The target is a PBP domain-containing protein from an Acidobacteriota bacterium, and the sequence used may represent a single domain of it. Its binding site spans helices and loops, where aromatic and other nonpolar side chains lie beside several positively charged ones. All structures and binding effects described here are computed, and none comes from a measurement.

The target sequence is: MKAATSVLLLVMAVGMPMDVASSQTDSLQQPHASTAHRASSWEGLAIVVNHKNPTDNVAFWQLHQIFSEEKKWWSSRRRVTLVAMPRGTPERQTVLRVIYRMNDGDLDKYFFWSVYRGEFPSYPTTLATPVEVRKFVSKMPGAIGYLRASDVDNSVKVVRVNGLLPGDDGYPLRLRARPAK

The starting design is a 68-residue minibinder with two helices: MKKKKKKKKEMKRILKIMLKAAFKELNMLMDLADEVDDEETEEALEELMEENAEMISMLKFFYNFLKQ

The two are predicted to dock like this:
């Protein structure tokens, strides 16, 4: 048992080709180096909230309402504070593609006209780095933001989307992982 | 027309400076919150951070208003 586990880890580290068809290797829990490398080349974009927020799961349509600021309150006493990443970041591009289905220019117009007409109270807050996003969410009870799964730590709570976590099959918000180096 | 365009440019420049300062202040408030272990002080800092974040959002709205 212990030796079989060590062989599995060694096979992963050696960088074996994706889709190695050895049943023996698979039973030794050989993750194909190509498959492991390919699996690690994509990661989920986690939806994060403050630990004081009791929300554990959102349906995708609810997530859209929050991100478009159609849902403004978690409860009668707790306002939604949406935190965004800057233009050009892969995280923001993922949110634009999957949630908003708009480019940045159209999204800016959407928020501008909604605020101008009094439909929304304010623009979403933009923070420069994942560390700043994580820290703000960890300190602000009504905050919701997004982070690569690799940028999440225990200071924030990950919300399920359609019952799924960022690492689950079928999770809708995915982007290329950072290079290993 | 030229005066109005020049005034808009100057206001946008000032707003960018204010946004940079407000963002820096928000980061400093978050750093202060890391050092505090008193619940009452922590709650006051949360309120200040919320107000600062709202100011950033309002400054961004005003900046975009001038783009129109």
């Amino acid at each position: 048992m212990k030796a079989a586990t060590s062989v599995l880890l060694l096979v992963m580290a050696v960088g074996m080709p994706m889709d190695v068809a050895s049943s023996q290797t698979d039973s030794l829990q050989q993750p194909h180096a190509s498959t492991a490398h390919r699996a690690s080349s994509w990661e989920g974009l986690a939806i994060v909230v403050n630990h004081k927020n009791p929300t554990d799961n959102v349906a995708f349509w609810q997530l859209h309402q929050i991100f478009s600021e159609e849902k403004k309150w978690w409860s009668s006493r707790r306002r939604v504070t949406l935190v965004a990443m800057p233009r050009g970041t892969p995280e923001r591009q993922t949110v634009l593609r999957v949630i908003y289905r708009m480019n940045d220019g159209d999204l800016d117009k959407y928020f501008f006209w909604s605020v101008y007409r009094g439909e929304f109270p304010s623009y979403p807050t933009t923070l420069a780095t994942p560390v700043e996003v994580r820290k703000f969410v960890s300190k602000m009870p009504g905050a919701i933001g997004y982070l690569r799964a690799s940028d999440v730590d225990n200071s924030v709570k990950v919300v399920r989307v359609n019952g799924l976590l960022p690492g689950d099959d079928g999770y809708p918000l995915r982007l290329r992982a950072r290079p290993a180096k | 027309m030229k005066k109005k365009k020049k005034k808009k440019k100057e206001m946008k420049r000032i707003l960018k400076i204010m946004l940079k300062a407000a963002f820096k202040e928000l980061n400093m408030l978050m750093d202060l919150a890391d050092e505090v272990d008193d619940e009452e002080t922590e709650e006051a800092l949360e309120e200040l951070m919320e107000e600062n974040a709202e100011m950033i959002s309002m400054l961004k709205f005003f900046y975009n208003f001038l783009k129109q």

At the outset, the binder's first helix lays F23, L26 and M30 against target L127 and F136, while its D31 and D34 form salt bridges to the target lysines K135 and K139. The second helix runs from target M140 and P141, past R79, to the aromatic group of F112, Y116 and Y123. Each round mutates the best design so far, called the template, and is judged against it.

Round 1 makes F61→N in the second helix, which, from what the model says, likely diminishes binding. In the template this phenylalanine rests against target F112, V115, Y116 and Y123. The variant cannot be placed reliably, so its contacts are unknown, but a small polar amide is presumably a poor substitute for a ring in such nonpolar surroundings. The template keeps F61.

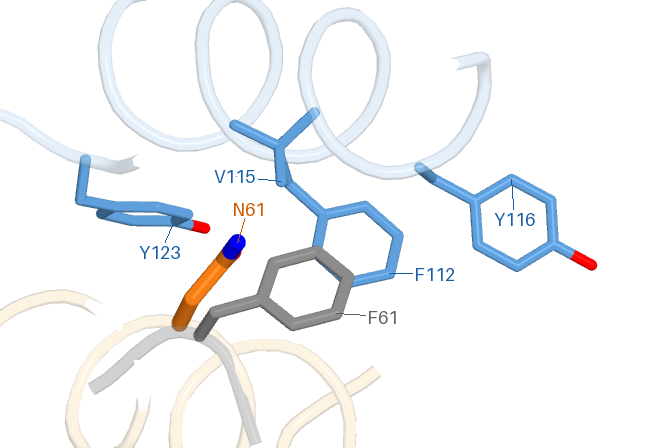
F61→N is laid onto the template's pose beside target F112, V115, Y116 and Y123, with the old side chain gray, the new one orange and target residues blue. These views use one predicted model apiece and draw its polar contacts as dashes; the description keeps to bonds found in a majority of the models.

Round 2 makes F65→N, one turn further along, and predicted affinity decreases relative to the template. Binder F65 covers target F112 and Y116, part of the same aromatic patch. Again the variant's pose is too uncertain to interpret, so the loss of nonpolar packing is only a likely cause. The mutation is dropped.

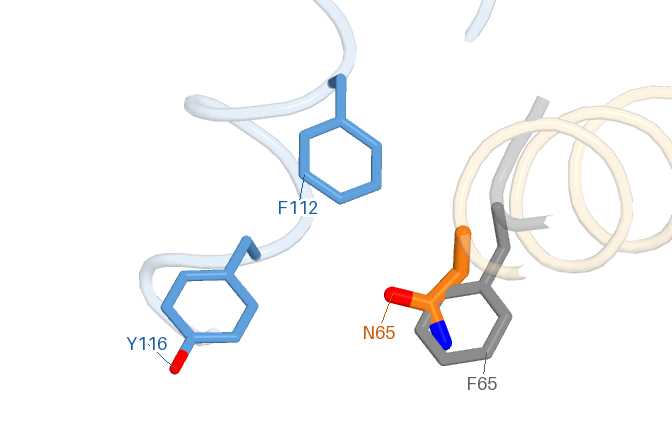
F65→N is shown with target F112 and Y116.

Round 3 introduces E46→Q + E54→D, and the computed strength of binding grows. Binder E46 forms a salt bridge with target K52 and touches P141. The neutral Q46 gives up that bridge, hydrogen-bonds to the backbone of target K139 and lies against both M140 and P141. Unlike a carboxylate, an amide can donate a hydrogen bond, which may suit this stretch of backbone. Binder D54 preserves the salt bridge to target R79 with a shorter side chain, and binder M49 gains contact with target F136. Neither mutation can be credited alone, and both enter the template.

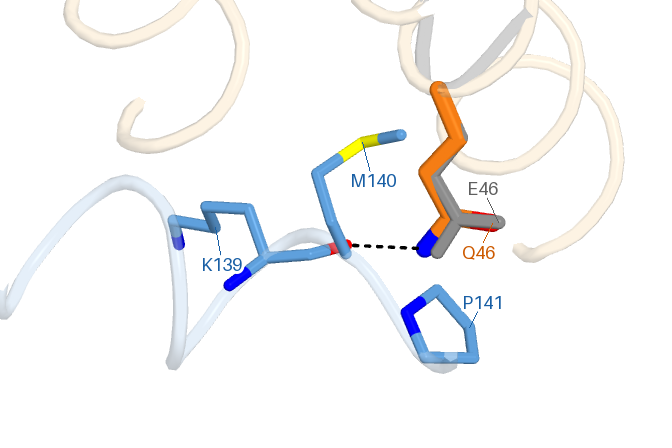
E46→Q is shown with target K139, M140 and P141, the old binder laid onto the new pose.

Round 4 tests E50→D + Q68→I, giving a binder predicted to be looser than the template. Binder D50 retains the glutamate's salt bridge to target R79, but rests on M140 instead of lying along the arginine. At the binder's C-terminus, I68 reaches target F112, where Q68 has no steady partner. These contacts do not clearly explain the decline, and the pair is set aside.

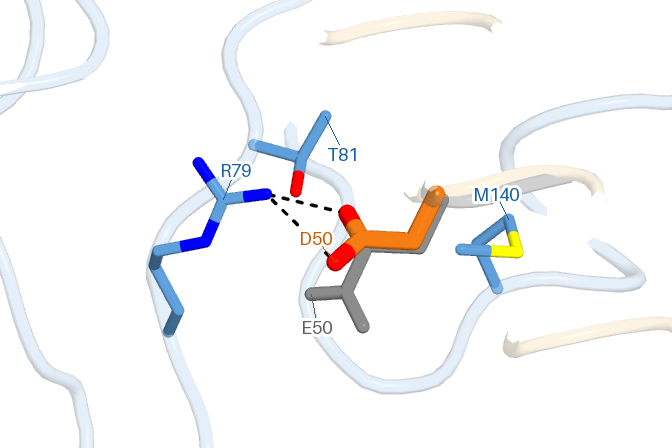
E50→D is shown with target R79, T81 and M140.

Round 5 places A33→N in the first helix, and this greatly destabilizes the modelled complex. Binder A33 sits against target K139, whereas N33 holds no lasting contact and the binder shifts. In the new pose binder M30 meets target K139, and binder K67 comes close to the like charge of target R87. The asparagine may be unable to settle against the lysine as alanine does. A33 stays.

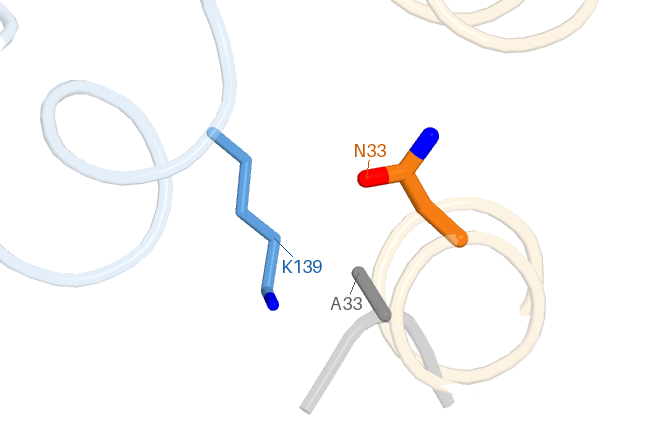
A33→N is shown with target K139.

Round 6 makes M58→A, and as a result predicted affinity is neither gained nor lost to any clear degree. Neither side chain engages the target steadily from this second-helix position. Binder F61 loses its contact with target Y123, apparently at little cost. The template is unchanged.

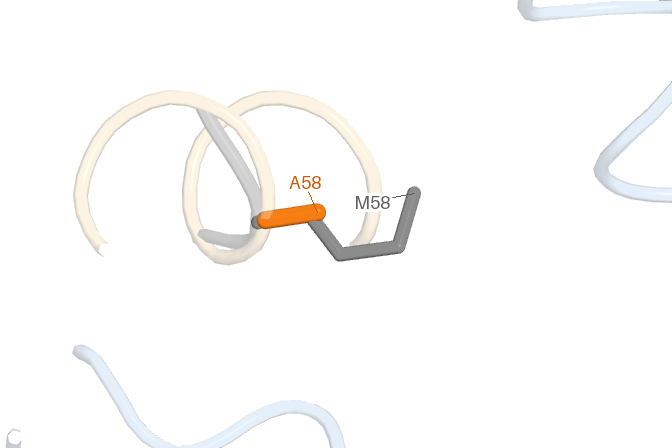
M58→A is shown with the old binder laid onto the new pose and no target residue near enough to draw.

Round 7 combines E51→R + D54→N, which the model suggests weakens binding. Binder position 51 has no steady partner before or after. At position 54, the neutral amide forfeits the salt bridge to target R79 and only grazes P121. Binder E50 also stops packing against target R79, although binder M58 finds target F120. Removing an acid and adding a base near a target arginine plausibly makes the electrostatics less favorable, but the two effects cannot be separated. Neither mutation is kept.

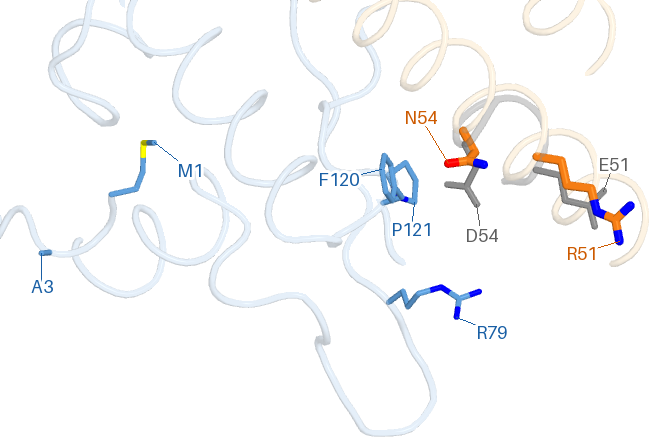
E51→R + D54→N is shown with target M1, A3, R79, F120 and P121.

Round 8 tries A33→D, and predicted affinity is roughly maintained. The aspartate stays against target K139 and adds a salt bridge to it. Elsewhere gains and losses are mixed: the backbone of binder A53 hydrogen-bonds to target T125, for example, while binder M49 leaves target F136. Since aspartate and asparagine are similar in size, bulk alone is unlikely to explain round 5, and the negative charge may compensate for placing a polar group here. The template retains alanine.

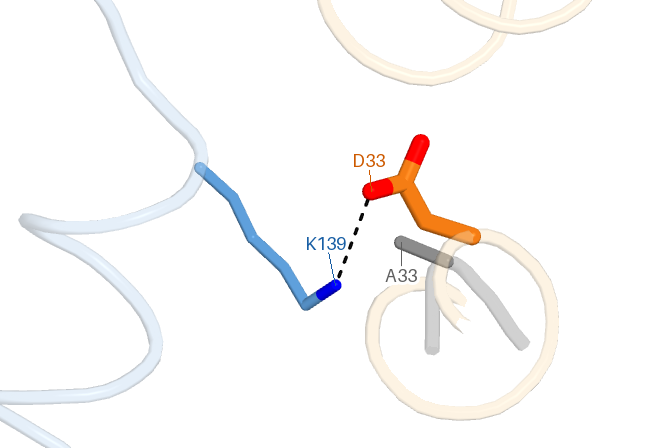
A33→D is shown with target K139.

Round 9 makes K60→Q, and the computed strength of binding grows by a large margin. Binder K60, in the second helix, merely leans on target Y123. Q60 instead lies against target T126 and hydrogen-bonds to its backbone. Neighboring binder residues engage the same loop: I56 and S57 contact target T125, and the backbone of A53 hydrogen-bonds to it, though M49 loses target F136. The glutamine seems to fasten the helix along this loop, and shedding a positive charge may also help on a site rich in basic residues. Q60 joins the template.

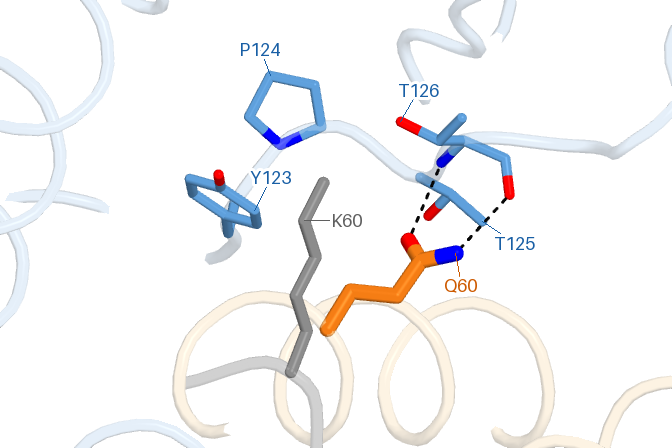
K60→Q is shown with target Y123, P124, T125 and T126.

Round 10 tests A33→S, leaving the binder about on par with the template in the prediction. A33 now only brushes target K139, and serine sits more fully against it, while distant binder Q68 loses contact with target F112. Both tolerated substitutions at position 33 thus preserve contact with the lysine. Serine is not carried forward.

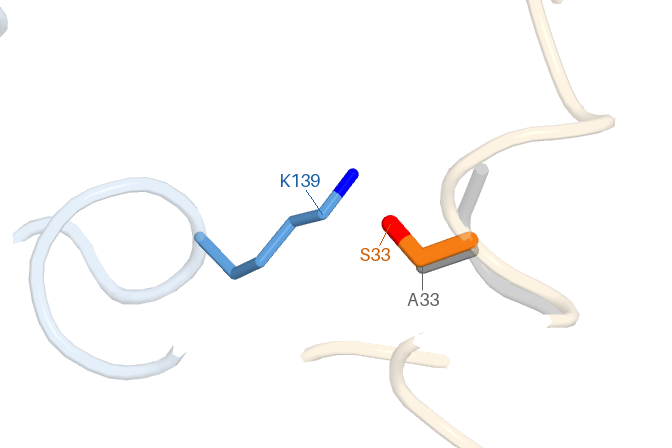
A33→S is shown with target K139.

Round 11 introduces K8→M + S57→T, which strongly destabilizes the predicted complex. Binder K8, early in the first helix, touches target M16, but M8 has no steady contact. Binder S57 fits against target Y123 and T125, and T57 keeps the former and hydrogen-bonds to the latter. The pose nevertheless shifts, and binder Q68 leaves target F112. Threonine's extra methyl may crowd a close approach between helix and loop, though the change at position 8 could also be responsible. Both are discarded.

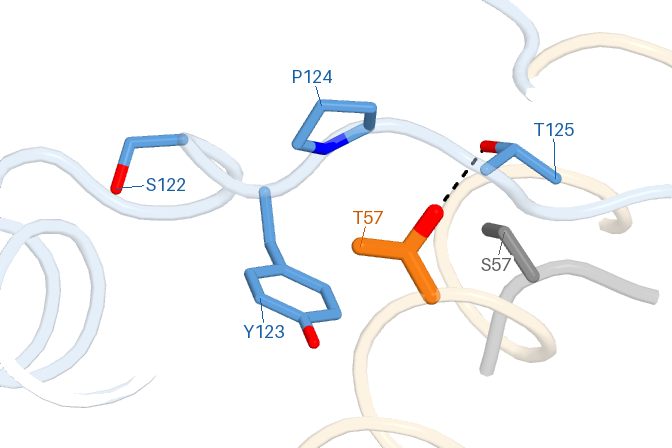
S57→T is shown with target S122, Y123, P124 and T125.

Round 12 makes S57→G, and predicted affinity falls as a result. Glycine only skims target Y123, P124 and T125. Some contacts appear elsewhere, but binder N27 loses its hydrogen bond to target E132, and binder D34 its salt bridge to target K135. Having no side chain, glycine probably leaves the space against the loop underfilled, and it also tends to destabilize helices. S57 remains.

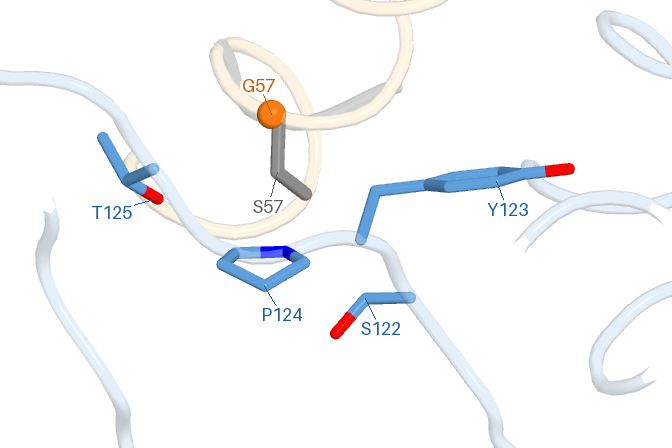
S57→G is shown with target S122, Y123, P124 and T125.

Round 13 tries E50→Q, which according to the model likely enhances binding. Binder E50 forms a salt bridge with target R79 and touches M140. Q50 keeps the methionine contact and trades the bridge for a hydrogen bond to T81, on a target strand, while binder M30 gains target K139. Because binder D54 already pairs with R79, a second acid may be dispensable, and a neutral amide is probably easier to bury beside methionine. Q50 is adopted into the template.

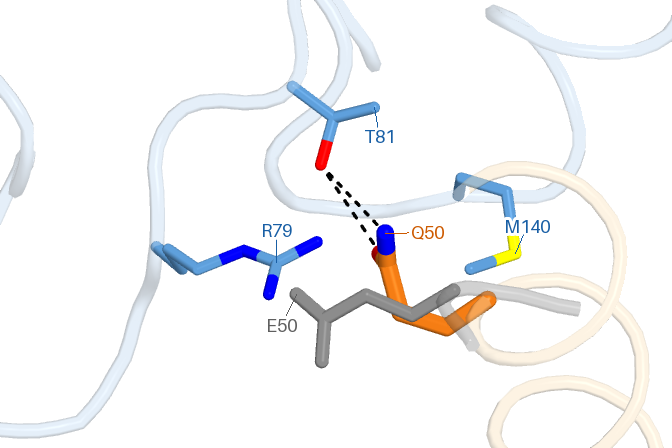
E50→Q is shown with target R79, T81 and M140.

Round 14 applies F61→N to this template, and computed affinity decreases. Binder F61 spans target F112, V115 and Y123, whereas N61 contacts only Y123, to which it hydrogen-bonds. The pose moves, separating binder K8 from target M16 and binder F62 from target L10, and binder N64 loses its own hydrogen bond to Y123. A new polar bond apparently cannot replace the ring's broad nonpolar surface, and F61 is retained.

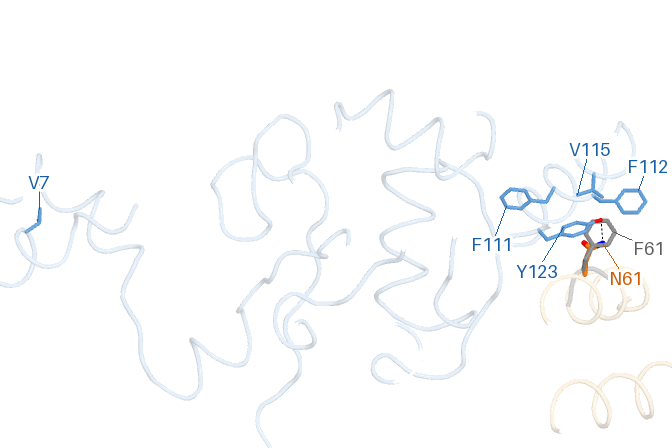
F61→N is shown with target V7, F111, F112, V115 and Y123.

Round 15 makes E35→A, and the modelled strength of binding persists at about the same level. Neither residue has a steady target contact from this first-helix position, which is consistent with the lack of effect. The template keeps E35.

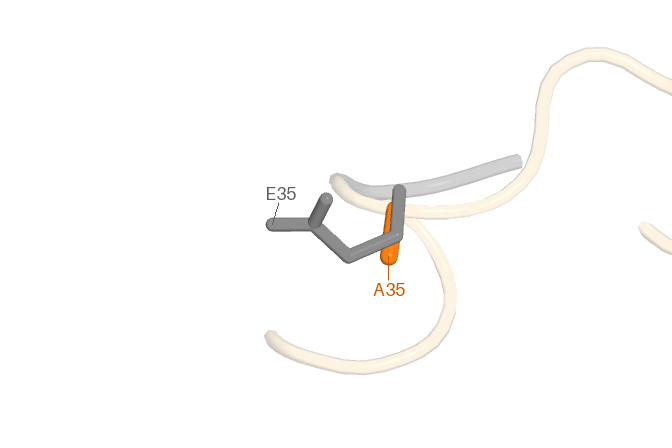
E35→A is shown with no target residue near enough to draw.

Round 16 combines D54→T + F65→I, and the binder is expected to be looser than the template. Binder T54 touches target P121 in place of the salt bridge to R79. Binder F65 now spans target V11, M16 and F112, of which isoleucine reaches only F112. Binder K8 and F62 also lose their contacts with the target's N-terminal region. Either the missing charge or the smaller nonpolar surface could account for the result, and neither mutation is kept.

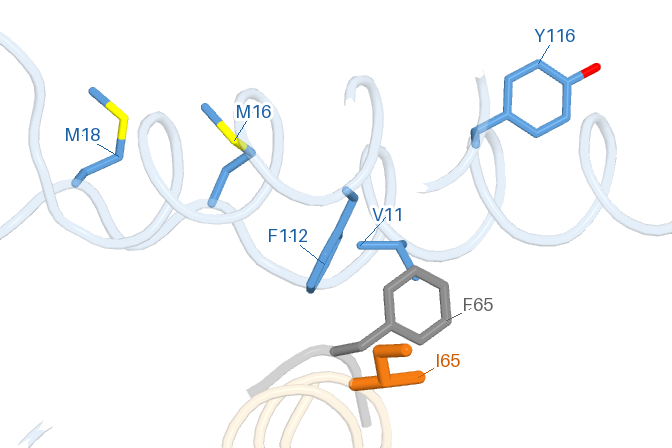
F65→I is shown with target V11, M16, M18, F112 and Y116.

Round 17 tests D38→S + F61→N, which destabilizes the computed complex. Position 38, in the loop between the binder's helices, has no steady contact in either form. N61 once more keeps only target Y123, and binder K8, M30 and F62 lose target M16, K139 and L10, respectively. Rounds 1 and 14 point to F61→N as the probable cause. The template stands.

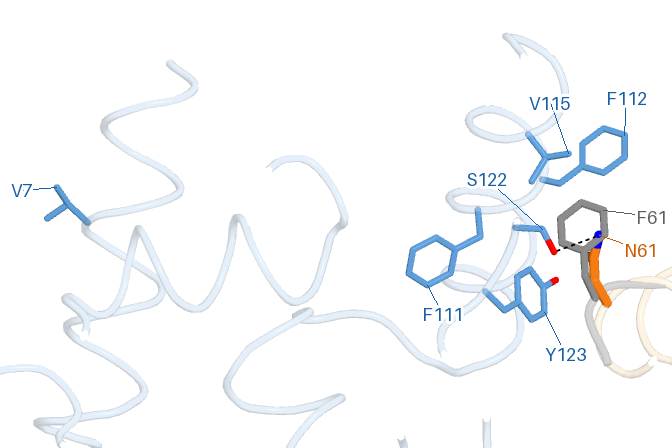
F61→N is shown with target V7, F111, F112, V115, S122 and Y123.

Round 18 introduces M18→L + S57→G, and predicted affinity drops as a result. Binder position 18 does not engage the target with either side chain. G57 again makes only glancing contact with target Y123, P124 and T125, and binder Q68 parts from target F112. Round 12 suggests that the glycine is responsible, and the pair is not adopted.

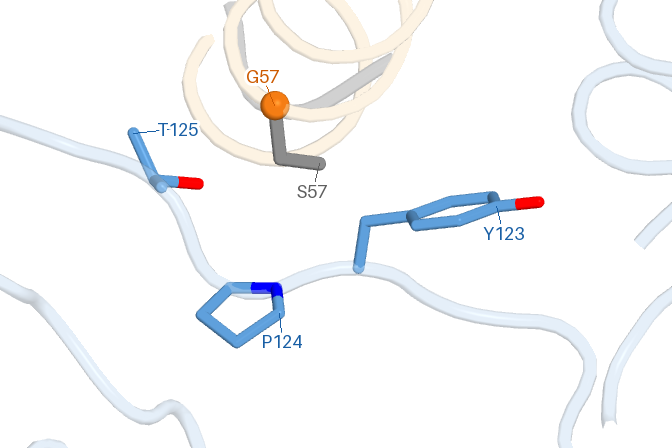
S57→G is shown with target Y123, P124 and T125.

The best design overall is the template established in round 13, carrying E46→Q + E50→Q + E54→D + K60→Q. It is predicted to bind far better than the starting design, and its interface is modelled with confidence. Its sequence is: MKKKKKKKKEMKRILKIMLKAAFKELNMLMDLADEVDDEETEEALQELMQENADMISMLQFFYNFLKQ

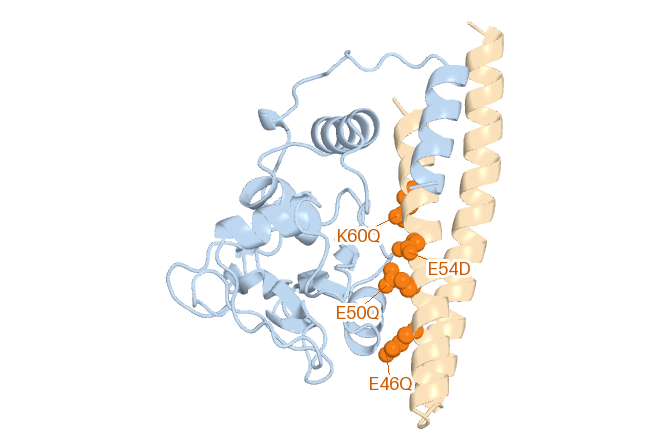
The whole final complex is shown with the target pale blue, the binder pale orange and the side chains that differ from the start as orange spheres.

Against this target, the predictions favor a second helix that combines large aromatic side chains with neutral hydrogen-bonding ones. Binder F61 and F65 cover the nonpolar patch around target F112. Glutamine at binder position 60, bonded to the backbone of target T126, gives the largest predicted gain from a single mutation. Glutamine also suits binder position 50, facing target T81, and possibly position 46, facing the backbone of target K139. Binder position 57 favors a small serine against target Y123 and T125, and position 54 appears to need an acid for target R79, although that evidence comes only from paired mutations.

On the first helix, binder F23, L26 and M30 supply nonpolar packing, and D31 and D34 pair with the target's lysines, though none of these is varied. Binder position 33 accepts alanine, serine or aspartate beside target K139, and positions 35 and 58 tolerate alanine. The predictions argue against asparagine at binder positions 33, 61 or 65 and glycine at 57. Less certainly, they also disfavor threonine at 57, isoleucine at 65 and removal of the negative charge at 54.